# Binding the strand and loop surface of cobalt-precorrin 5A hydrolase

The surface this binder covers is a stretch of beta strand and its neighbouring loops and helices on cobalt-precorrin 5A hydrolase from Burkholderiaceae. A 91-residue minibinder lies against it, mainly using its second and third helices. All structures and outcomes here come from computation, and none has been checked by experiment.

Target sequence: MKQFSIGIGCRQQVSAEAIEAAVLATLGKLGVQGANAFESIASISTIDSKAREPGLLTFCARHALMLHSFSREAIAACPGGMLRATASKAVQARFGVDGICEPCALLGAPGGSLVAGKTASPGVTVAIACLAEFCTQAPGARRLNPTTRT

Starting binder sequence: MNLKMVKKMFEDMEKELKKSFKEKGDPYADIRINQFRQSYAQFLDMHKDGASKKILIKFLRRVIDYWVAPFLPKRLVKKFYRILKKIENAN

Predicted starting complex, target first:
């Protein structure tokens, strides 16, 4: 089963319910639905300035979800080419909240890949990355190198 | 909740994770350790804020599942799950 890093950008005073709805909607794009949808979430990530937002804290505590925060500097320096998968410079400048969710999703899944780009809803943006340890070890990858077969 | 046991478990897990990341040359080691340390800080905040033992144990299990187990030998991972079970059973 794939395991996901959820990156969240949110406005001040956003409700836990708005966050929950946005996360479920974005997971729905990946075909992850139903009461067990949150079981696929390894962590929630956001920028340091939003890490104490009460709605976000309530959402995370309600579902026993790890909440990680990253500095603006860490977001800007996101390792490798993954920063190029984030919104363009023009989009980031236009949507300050939008410049957060994709890099945070990737930072929460080091070596992973973005599997759902930004989904916007009122006061919340959500992006999803897949954890490398849970998403990349398909049997087909080993079949692509038959000389190492045992 | 036996906070001394939890602290010891986190310290031991971090020590083993650092060994593993160094041995493997993990290019994301600093990010992974930062995430792990934030999880301990979050646990303390949740406990201070009155989270139930059930929620706290579920949180600790998820820390092991996602941020420890993928990176350590199975024998060490089993040891940490046994420690978590002792924490769950302590008063």
């Amino acid at each position: 089963m794939k395991q996901f890093s959820i990156g969240i950008g949110c406005r001040q005073q956003v409700s836990a319910e708005a966050i929950e709805a946005a996360v479920l909607a974005t997971l729905g794009k990946l075909g992850v639905q139903g009461a067990n949808a949150f079981e696929s979430i390894a962590s929630i990530s956001t920028i340091d300035s939003k890490a104490r937002e009460p709605g976000l804290l309530t959402f995370c505590a309600r579902h026993a979800l790890m909440l990680h925060s990253f500095s603006r500097e860490a977001i800007a320096a996101c390792p490798g080419g993954m920063l190029r998968a984030t919104a363009s410079k023009a989009v980031q400048a236009r949507f300050g909240v939008d410049g957060i969710c994709e890099p945070c999703a990737l930072l929460g899944a080091p070596g992973g890949s973005l599997v759902a780009g930004k989904t916007a809803s009122p006061g919340v943006t959500v992006a999803i990355a897949c954890l490398a340890e849970f998403c990349t070890q398909a049997p087909g990858a080993r079949r692509l190198n038959p000389t190492t077969r045992t | 909740m036996n906070l001394k046991m939890v602290k010891k478990m986190f310290e031991d897990m971090e020590k083993e994770l650092k060994k593993s990341f160094k041995e493997k040359g993990d290019p994301y080691a600093d990010i992974r350790i930062n995430q792990f340390r934030q999880s301990y800080a979050q646990f303390l905040d949740m406990h201070k804020d009155g989270a139930s033992k059930k929620i706290l144990i579920k949180f600790l299990r998820r820390v092991i599942d996602y941020w420890v187990a993928p990176f350590l030998p199975k024998r060490l991972v089993k040891k940490f799950y046994r420690i978590l079970k002792k924490i769950e059973n302590a008063n």

Every substitution is made in the binder. Each variant is built on and compared with the current lead, which is initially the starting design.

## 1. Tyr28 to His

Would Tyr28 to His leave the binder holding the target any differently from the current lead? No, predicted binding is essentially the same.

In this binder loop, either ring rests against the target's Pro110 and Gly111, which suggests that the smaller one covers the patch adequately. Tyr28 stays.

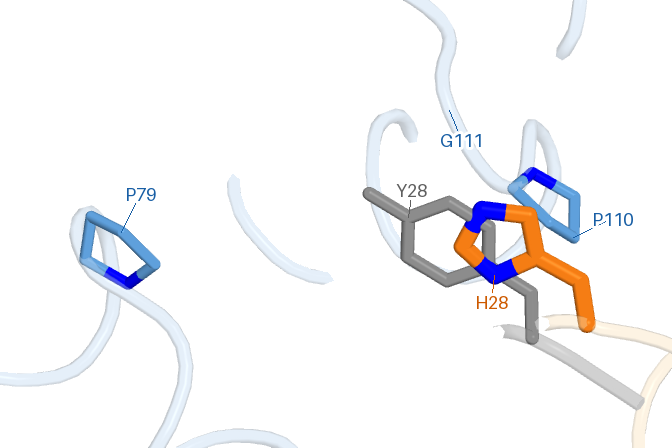
Tyr28 to His, with the old side chain gray, the new one orange, and target residues Pro79, Pro110 and Gly111 blue. Only one of the repeated predictions is pictured each time, with dashes for its possible hydrogen bonds; some don't hold up in repeat predictions, and the text doesn't count them.

## 2. Ile31 to His and Phe59 to Tyr

Do Ile31 to His and Phe59 to Tyr disrupt association with the target? No, they are predicted to promote it.

On helix 2, isoleucine touches only the target's Pro110. Histidine also reaches Phe70 and Leu107, and its polar ring hydrogen bonds to the Leu107 backbone. On helix 3, tyrosine keeps phenylalanine's contacts with target Ala64, Leu65 and Met66. The visible gain centres on His31, but neither substitution is tested alone. Both are carried forward.

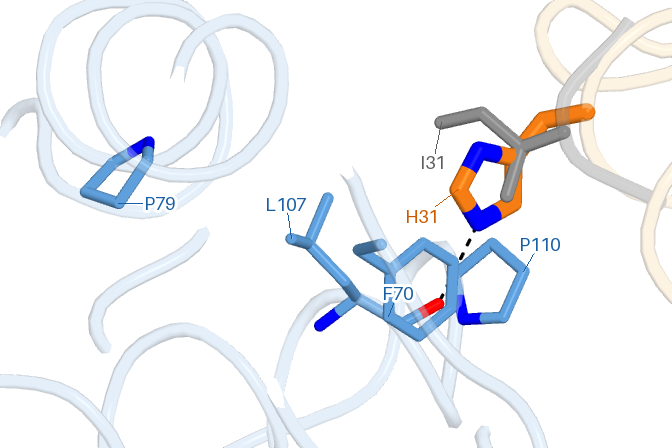
Ile31 to His beside target Phe70, Leu107 and Pro110.

## 3. Asp65 to Thr and Trp67 to Tyr

Can you tell whether Asp65 to Thr with Trp67 to Tyr affects binding? It seems to: predicted binding weakens.

Both sit on helix 3. Position 65 only grazes target Phe134 either way. Trp67 lies against target Met66, His68 and Leu131, whereas tyrosine keeps only Met66 and adds a hydrogen bond to Ser43. Lost packing may outweigh that bond, though Thr65 could contribute. Neither is kept.

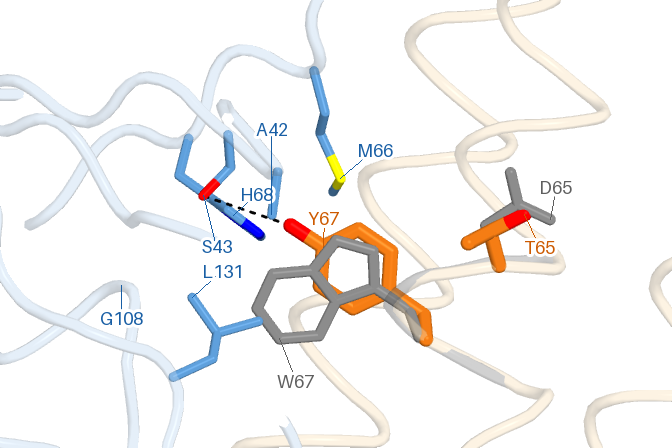
Asp65 to Thr and Trp67 to Tyr, with target Ser43, Met66, His68 and Leu131.

## 4. Tyr66 to Phe

Would Tyr66 to Phe make the binder bind any differently? Yes, it is expected to bind more weakly.

This helix 3 tyrosine hydrogen bonds to the target's Gln3 and Glu39 backbone. Phenylalanine, lacking the hydroxyl, simply lies against target Ala42, Met66 and Leu131. The binder's Arg32 and Gln35 lose polar contacts too. A bulky ring may fit poorly here without a hydroxyl to anchor it. The current lead is unchanged.

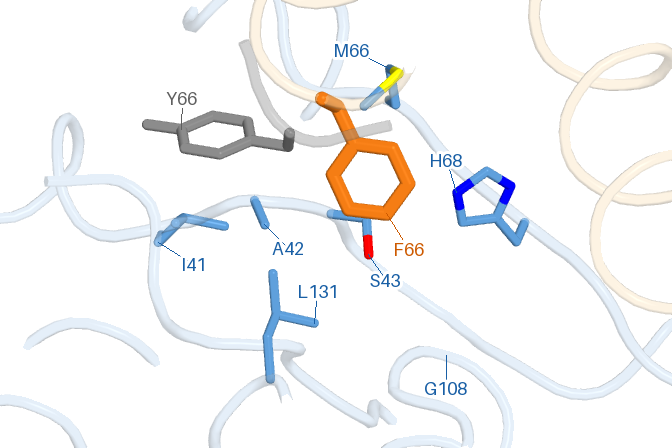
Tyr66 to Phe among target Ala42, Met66 and Leu131.

## 5. Arg62 to Pro

Does Arg62 to Pro disrupt association with the target? Yes, the predicted disruption is severe.

From helix 3, arginine hydrogen bonds to the backbone of target Phe38, Ile41 and Ala64 and forms a salt bridge with Glu39. The proline variant cannot be placed reliably on the target. Proline donates no hydrogen bonds and tends to kink helices, and either property could be responsible. Arg62 stays.

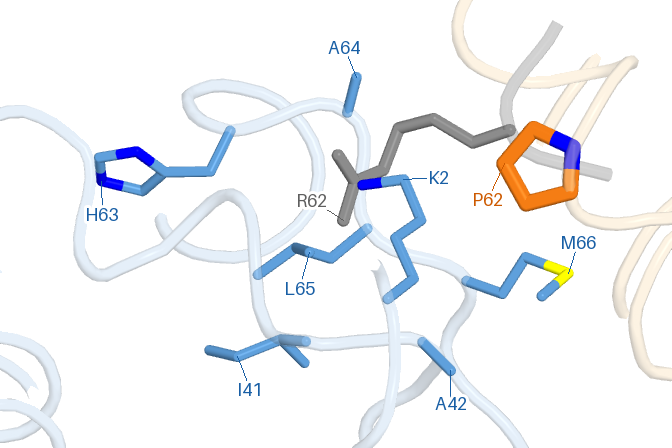
Arg62 to Pro near target Ile41, His63 and Ala64.

## 6. Lys24 to Arg

Can you tell whether Lys24 to Arg affects binding? It doesn't appear to in the prediction.

This helix 1 position makes no consistent contact with the target in either form, and its positive charge is conserved. New contacts elsewhere, including a hydrogen bond from binder Ser39 to target His68, bring no clear benefit. Lys24 stays.

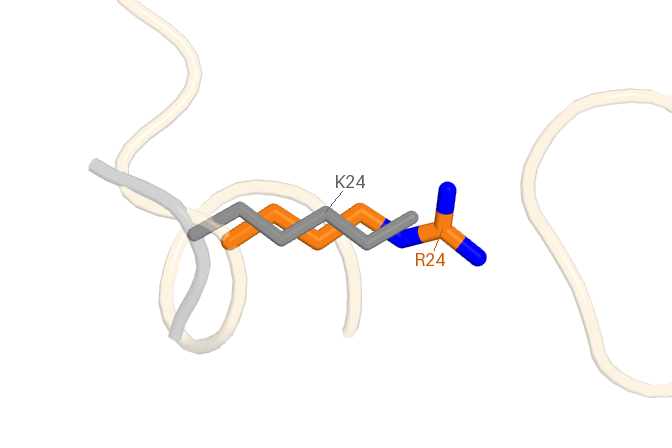
Lys24 to Arg, with no target residue near enough to be drawn.

## 7. Tyr66 to Glu and Phe71 to Tyr

Would Tyr66 to Glu with Phe71 to Tyr change how the binder holds the target? Yes, modelled binding is far weaker.

Glutamate still touches target Ala42 and Met66 but loses tyrosine's hydrogen bonds. In the binder's following loop, Tyr71 only brushes target Glu133, against which phenylalanine rests. Binder Arg32 and Gln35 again lose polar contacts. A negative charge against nonpolar side chains is plausibly costly, although the two effects cannot be separated. Both substitutions are dropped.

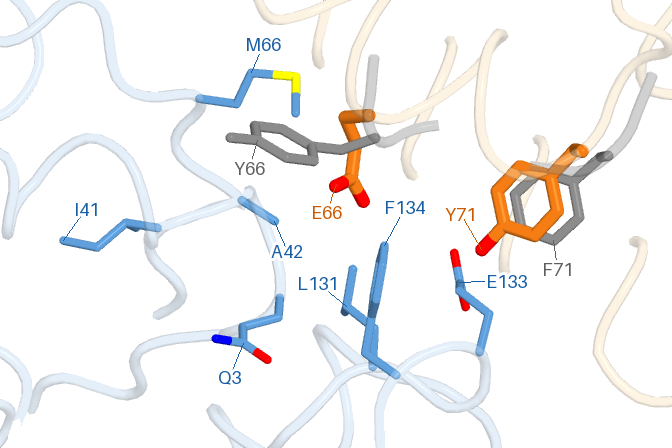
Tyr66 to Glu and Phe71 to Tyr, with target Gln3, Ala42, Met66 and Glu133.

## 8. His31 to Met and Gln35 to Asn

Do His31 to Met and Gln35 to Asn disrupt association? No, computed association is about the same.

Methionine gives up target Phe70 and Leu107, keeps Pro110 and reaches Thr148 and Thr150. One turn along helix 2, asparagine picks up target Phe70 and hydrogen bonds to the Leu107 backbone, where glutamine uses Gly108. One position may therefore compensate for the other. The current lead keeps His31 and Gln35.

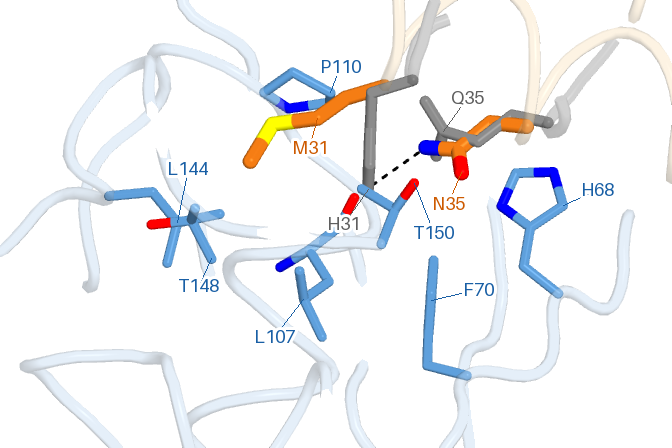
His31 to Met and Gln35 to Asn, with target His68, Phe70, Leu107 and Pro110.

## 9. Tyr66 to Val

Can you tell whether Tyr66 to Val affects binding? It seems to: predicted binding improves.

Valine forfeits tyrosine's hydrogen bonds but stays against target Ala42 and Met66. It also touches target Lys2, as binder Arg62 now does. Those hydrogen bonds thus appear dispensable, and their loss alone cannot explain the phenylalanine result. A compact nonpolar group may simply fit better than a ring. Val66 is carried forward.

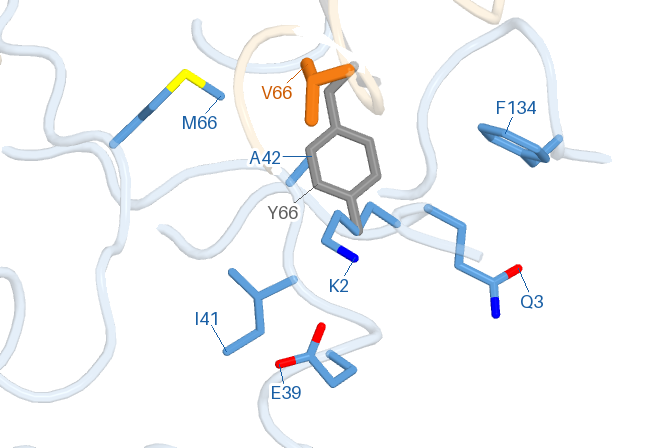
Tyr66 to Val beside target Lys2, Gln3, Ala42 and Met66.

## 10. Tyr28 to Glu

Would Tyr28 to Glu leave the binder binding any differently? Yes, more weakly, according to the prediction.

In the current lead, Tyr28 covers target Pro110, Gly111, Leu144 and Pro146 and hydrogen bonds to the Leu144 backbone. Glutamate retains only Pro110. Since histidine is tolerated in the starting design, this patch seems to prefer a flat ring to a flexible, charged chain. Tyr28 stays.

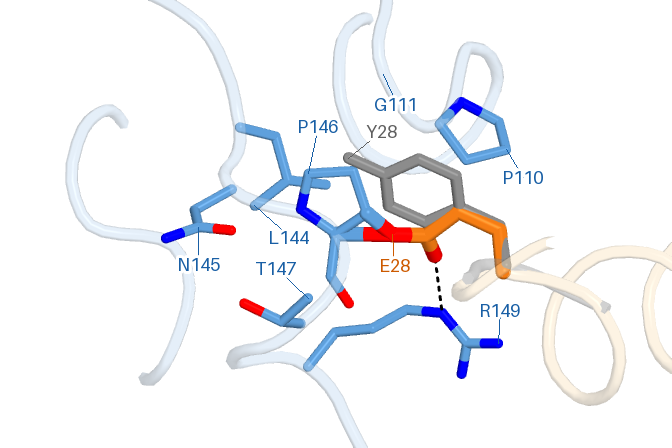
Tyr28 to Glu near target Pro110, Gly111, Leu144 and Pro146.

## 11. Arg62 to Pro and Val63 to Ile

Do Arg62 to Pro and Val63 to Ile disrupt association? Yes, modelled association is greatly weakened.

The binder adopts a different pose. Arginine's bonds to the target backbone and valine's contact with target Met66 give way to Pro62 touching target Leu57 and Ile63 touching target Arg52. Proline is the likely cause, since it is already very damaging alone. Neither is kept.

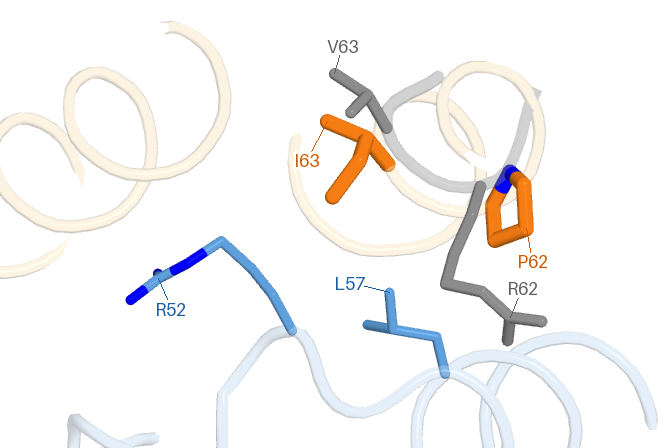
Arg62 to Pro and Val63 to Ile, with the old binder laid onto the new pose beside target Arg52 and Leu57.

## 12. Pro27 to Ser and Arg62 to Tyr

Can you tell whether Pro27 to Ser with Arg62 to Tyr affects binding? It seems to: predicted binding weakens sharply.

In the current lead, loop residue Pro27 touches target Pro146, and Arg62 bonds to the backbone of target Phe38, Ile41, His63 and Ala64. No dependable bound arrangement emerges for the variant. Tyrosine probably cannot replace arginine's spread of hydrogen bond donors, though a looser loop may also matter. Both substitutions are dropped.

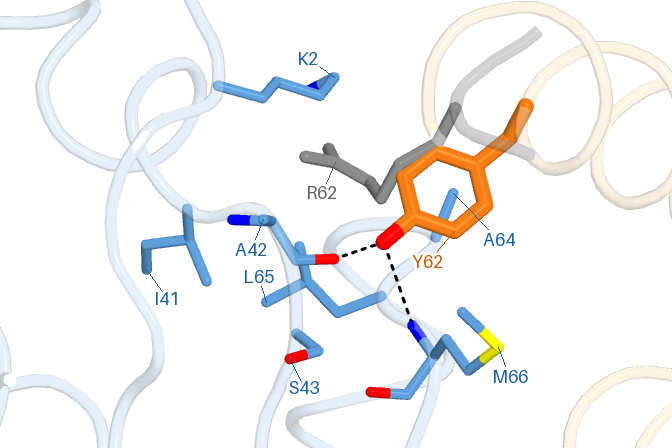
Arg62 to Tyr near target Lys2, Ile41, Ala64 and Leu65.

## 13. Gln35 to Tyr

Would Gln35 to Tyr make the binder bind any differently? No, expected binding is essentially unchanged.

Glutamine touches target His68 and bonds to the Gly108 backbone. Tyrosine spreads over His68, Phe70, Leu107, Pro110 and Thr150 and bonds to the Leu107 backbone. However, binder His31 loses its own hold on Leu107, so the neighbours may be competing for one site. Gln35 stays.

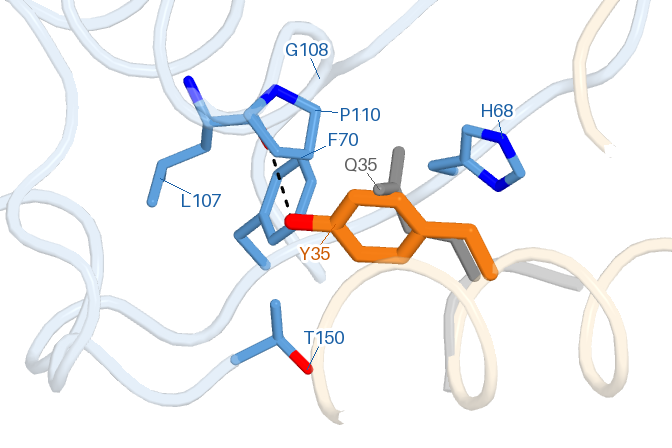
Gln35 to Tyr among target His68, Phe70, Leu107, Gly108 and Pro110.

## 14. Trp67 to Leu

Does Trp67 to Leu disrupt association? No, association is predicted to strengthen.

Both side chains lie against target Met66, and the salt bridge from binder Arg32 to target Glu133 is among the contacts lost elsewhere. The contacts do not explain the gain. Leucine favors helices and may settle more easily against methionine. The binder's Leu67 is carried forward.

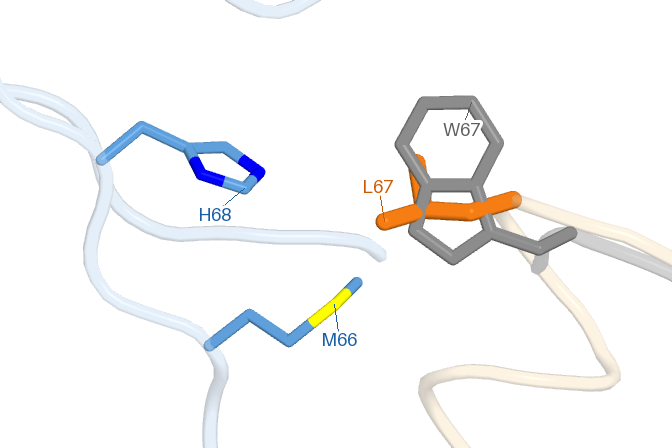
Trp67 to Leu beside target Met66 and His68.

## 15. Leu67 to Tyr

Can you tell whether the binder's Leu67 to Tyr substitution affects binding? It seems to: computed binding weakens.

Tyrosine keeps target Met66 and adds packing and a hydrogen bond with His68, while binder Arg32 regains its salt bridge. These gains do not account for the decline. Both variants with tyrosine here fare worse, suggesting that a rigid, polar-tipped ring suits this spot poorly. Leucine stays.

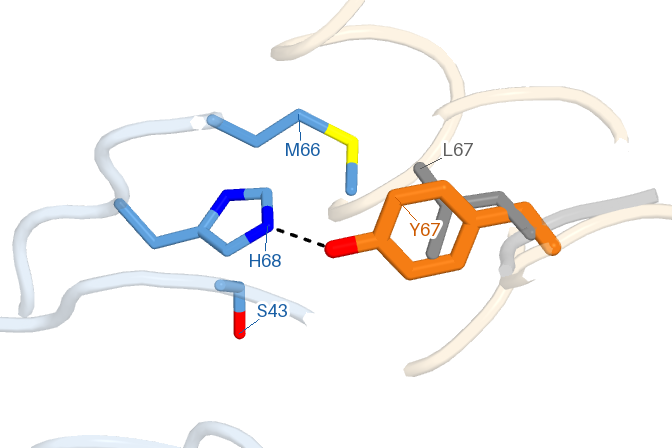
Leu67 to Tyr beside target Ser43, Met66 and His68.

## 16. Tyr59 to Arg

Would Tyr59 to Arg change how the binder holds the target? Yes, predicted binding is far weaker.

Tyrosine covers target Ala64, Leu65 and Met66, as phenylalanine does in the starting design. With arginine, the binder's placement becomes too uncertain to read contacts from. This nonpolar stretch probably accommodates a ring much better than a charge. Tyr59 stays.

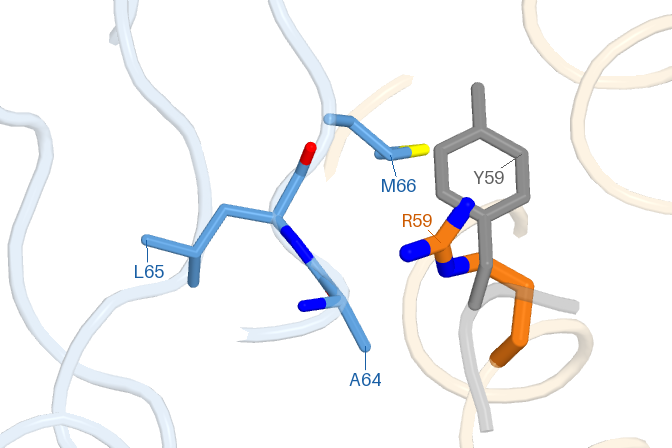
Tyr59 to Arg near target Ala64, Leu65 and Met66.

## 17. Gln42 to Thr

Does Gln42 to Thr disrupt association? Yes, it is expected to do so severely.

From helix 2, glutamine hydrogen bonds to the backbone of the target's Leu65 and Leu67 and lies against Met66. The threonine variant finds no trustworthy position on the target. Its short, branched side chain probably cannot reach the strand as glutamine's amide does. Gln42 stays.

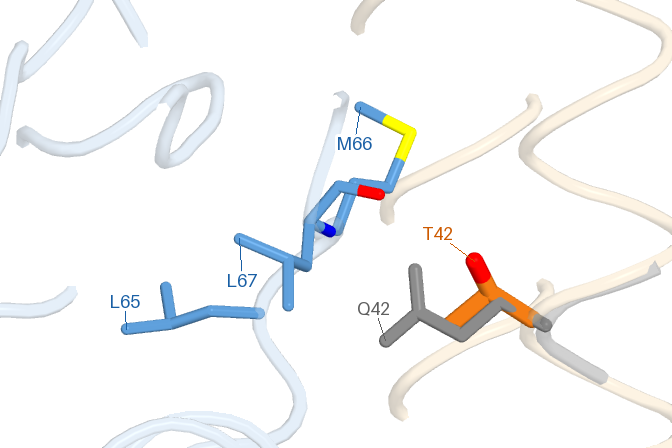
Gln42 to Thr, with the variant laid onto the earlier design's pose beside target Leu65, Met66 and Leu67.

## 18. Lys58 to Ala

Can you tell whether Lys58 to Ala affects binding? It doesn't appear to: predicted binding holds about level.

On helix 3, lysine forms a salt bridge with target Glu39 and touches Ala64. Alanine loses the bridge and only skims Ala64. The charge pair may be worth little because water competes for both partners. Lys58 stays.

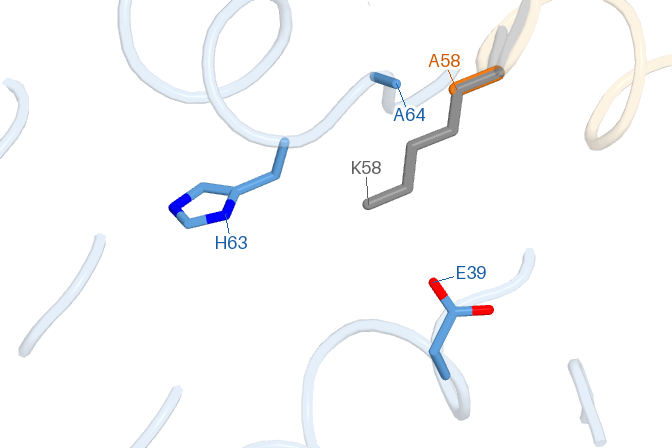
Lys58 to Ala near target Glu39, His63 and Ala64.

## The resulting design

The best design overall is variant 14, which carries Ile31 to His, Phe59 to Tyr, Tyr66 to Val and Trp67 to Leu. It is predicted to bind far better than the starting design, and its interface is modelled with confidence.

Final binder sequence: MNLKMVKKMFEDMEKELKKSFKEKGDPYADHRINQFRQSYAQFLDMHKDGASKKILIKYLRRVIDVLVAPFLPKRLVKKFYRILKKIENAN

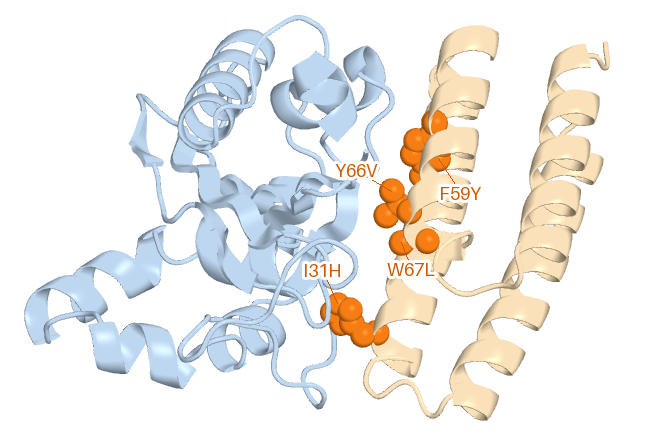
The whole final complex, with the target pale blue, the binder pale orange and the side chains that differ from the start as orange spheres.

## What this target wants from a binder

The predictions favor long polar side chains that reach the target's backbone: binder Gln42 for target Leu65 and Leu67, and binder Arg62 for target Ile41 and Ala64. Around target Met66, they favor an aromatic ring at binder position 59 and compact aliphatic side chains at 66 and 67, namely valine and leucine. Near target Pro110, they favor a ring at binder position 28 and a hydrogen bond to the target's Leu107 backbone, which binder position 31 or 35 can apparently supply.

They argue against proline at binder position 62, shortening Gln42 to threonine, glutamate at 28, arginine at 59, phenylalanine at 66 and tyrosine at 67. Tyrosine at 62 and glutamate at 66 also look unfavorable, although each appears only alongside another substitution. The salt bridges from binder Arg32 and Lys58 seem dispensable. Overall, the predictions reward backbone hydrogen bonding and a snug nonpolar fit more consistently than they reward additional contacts.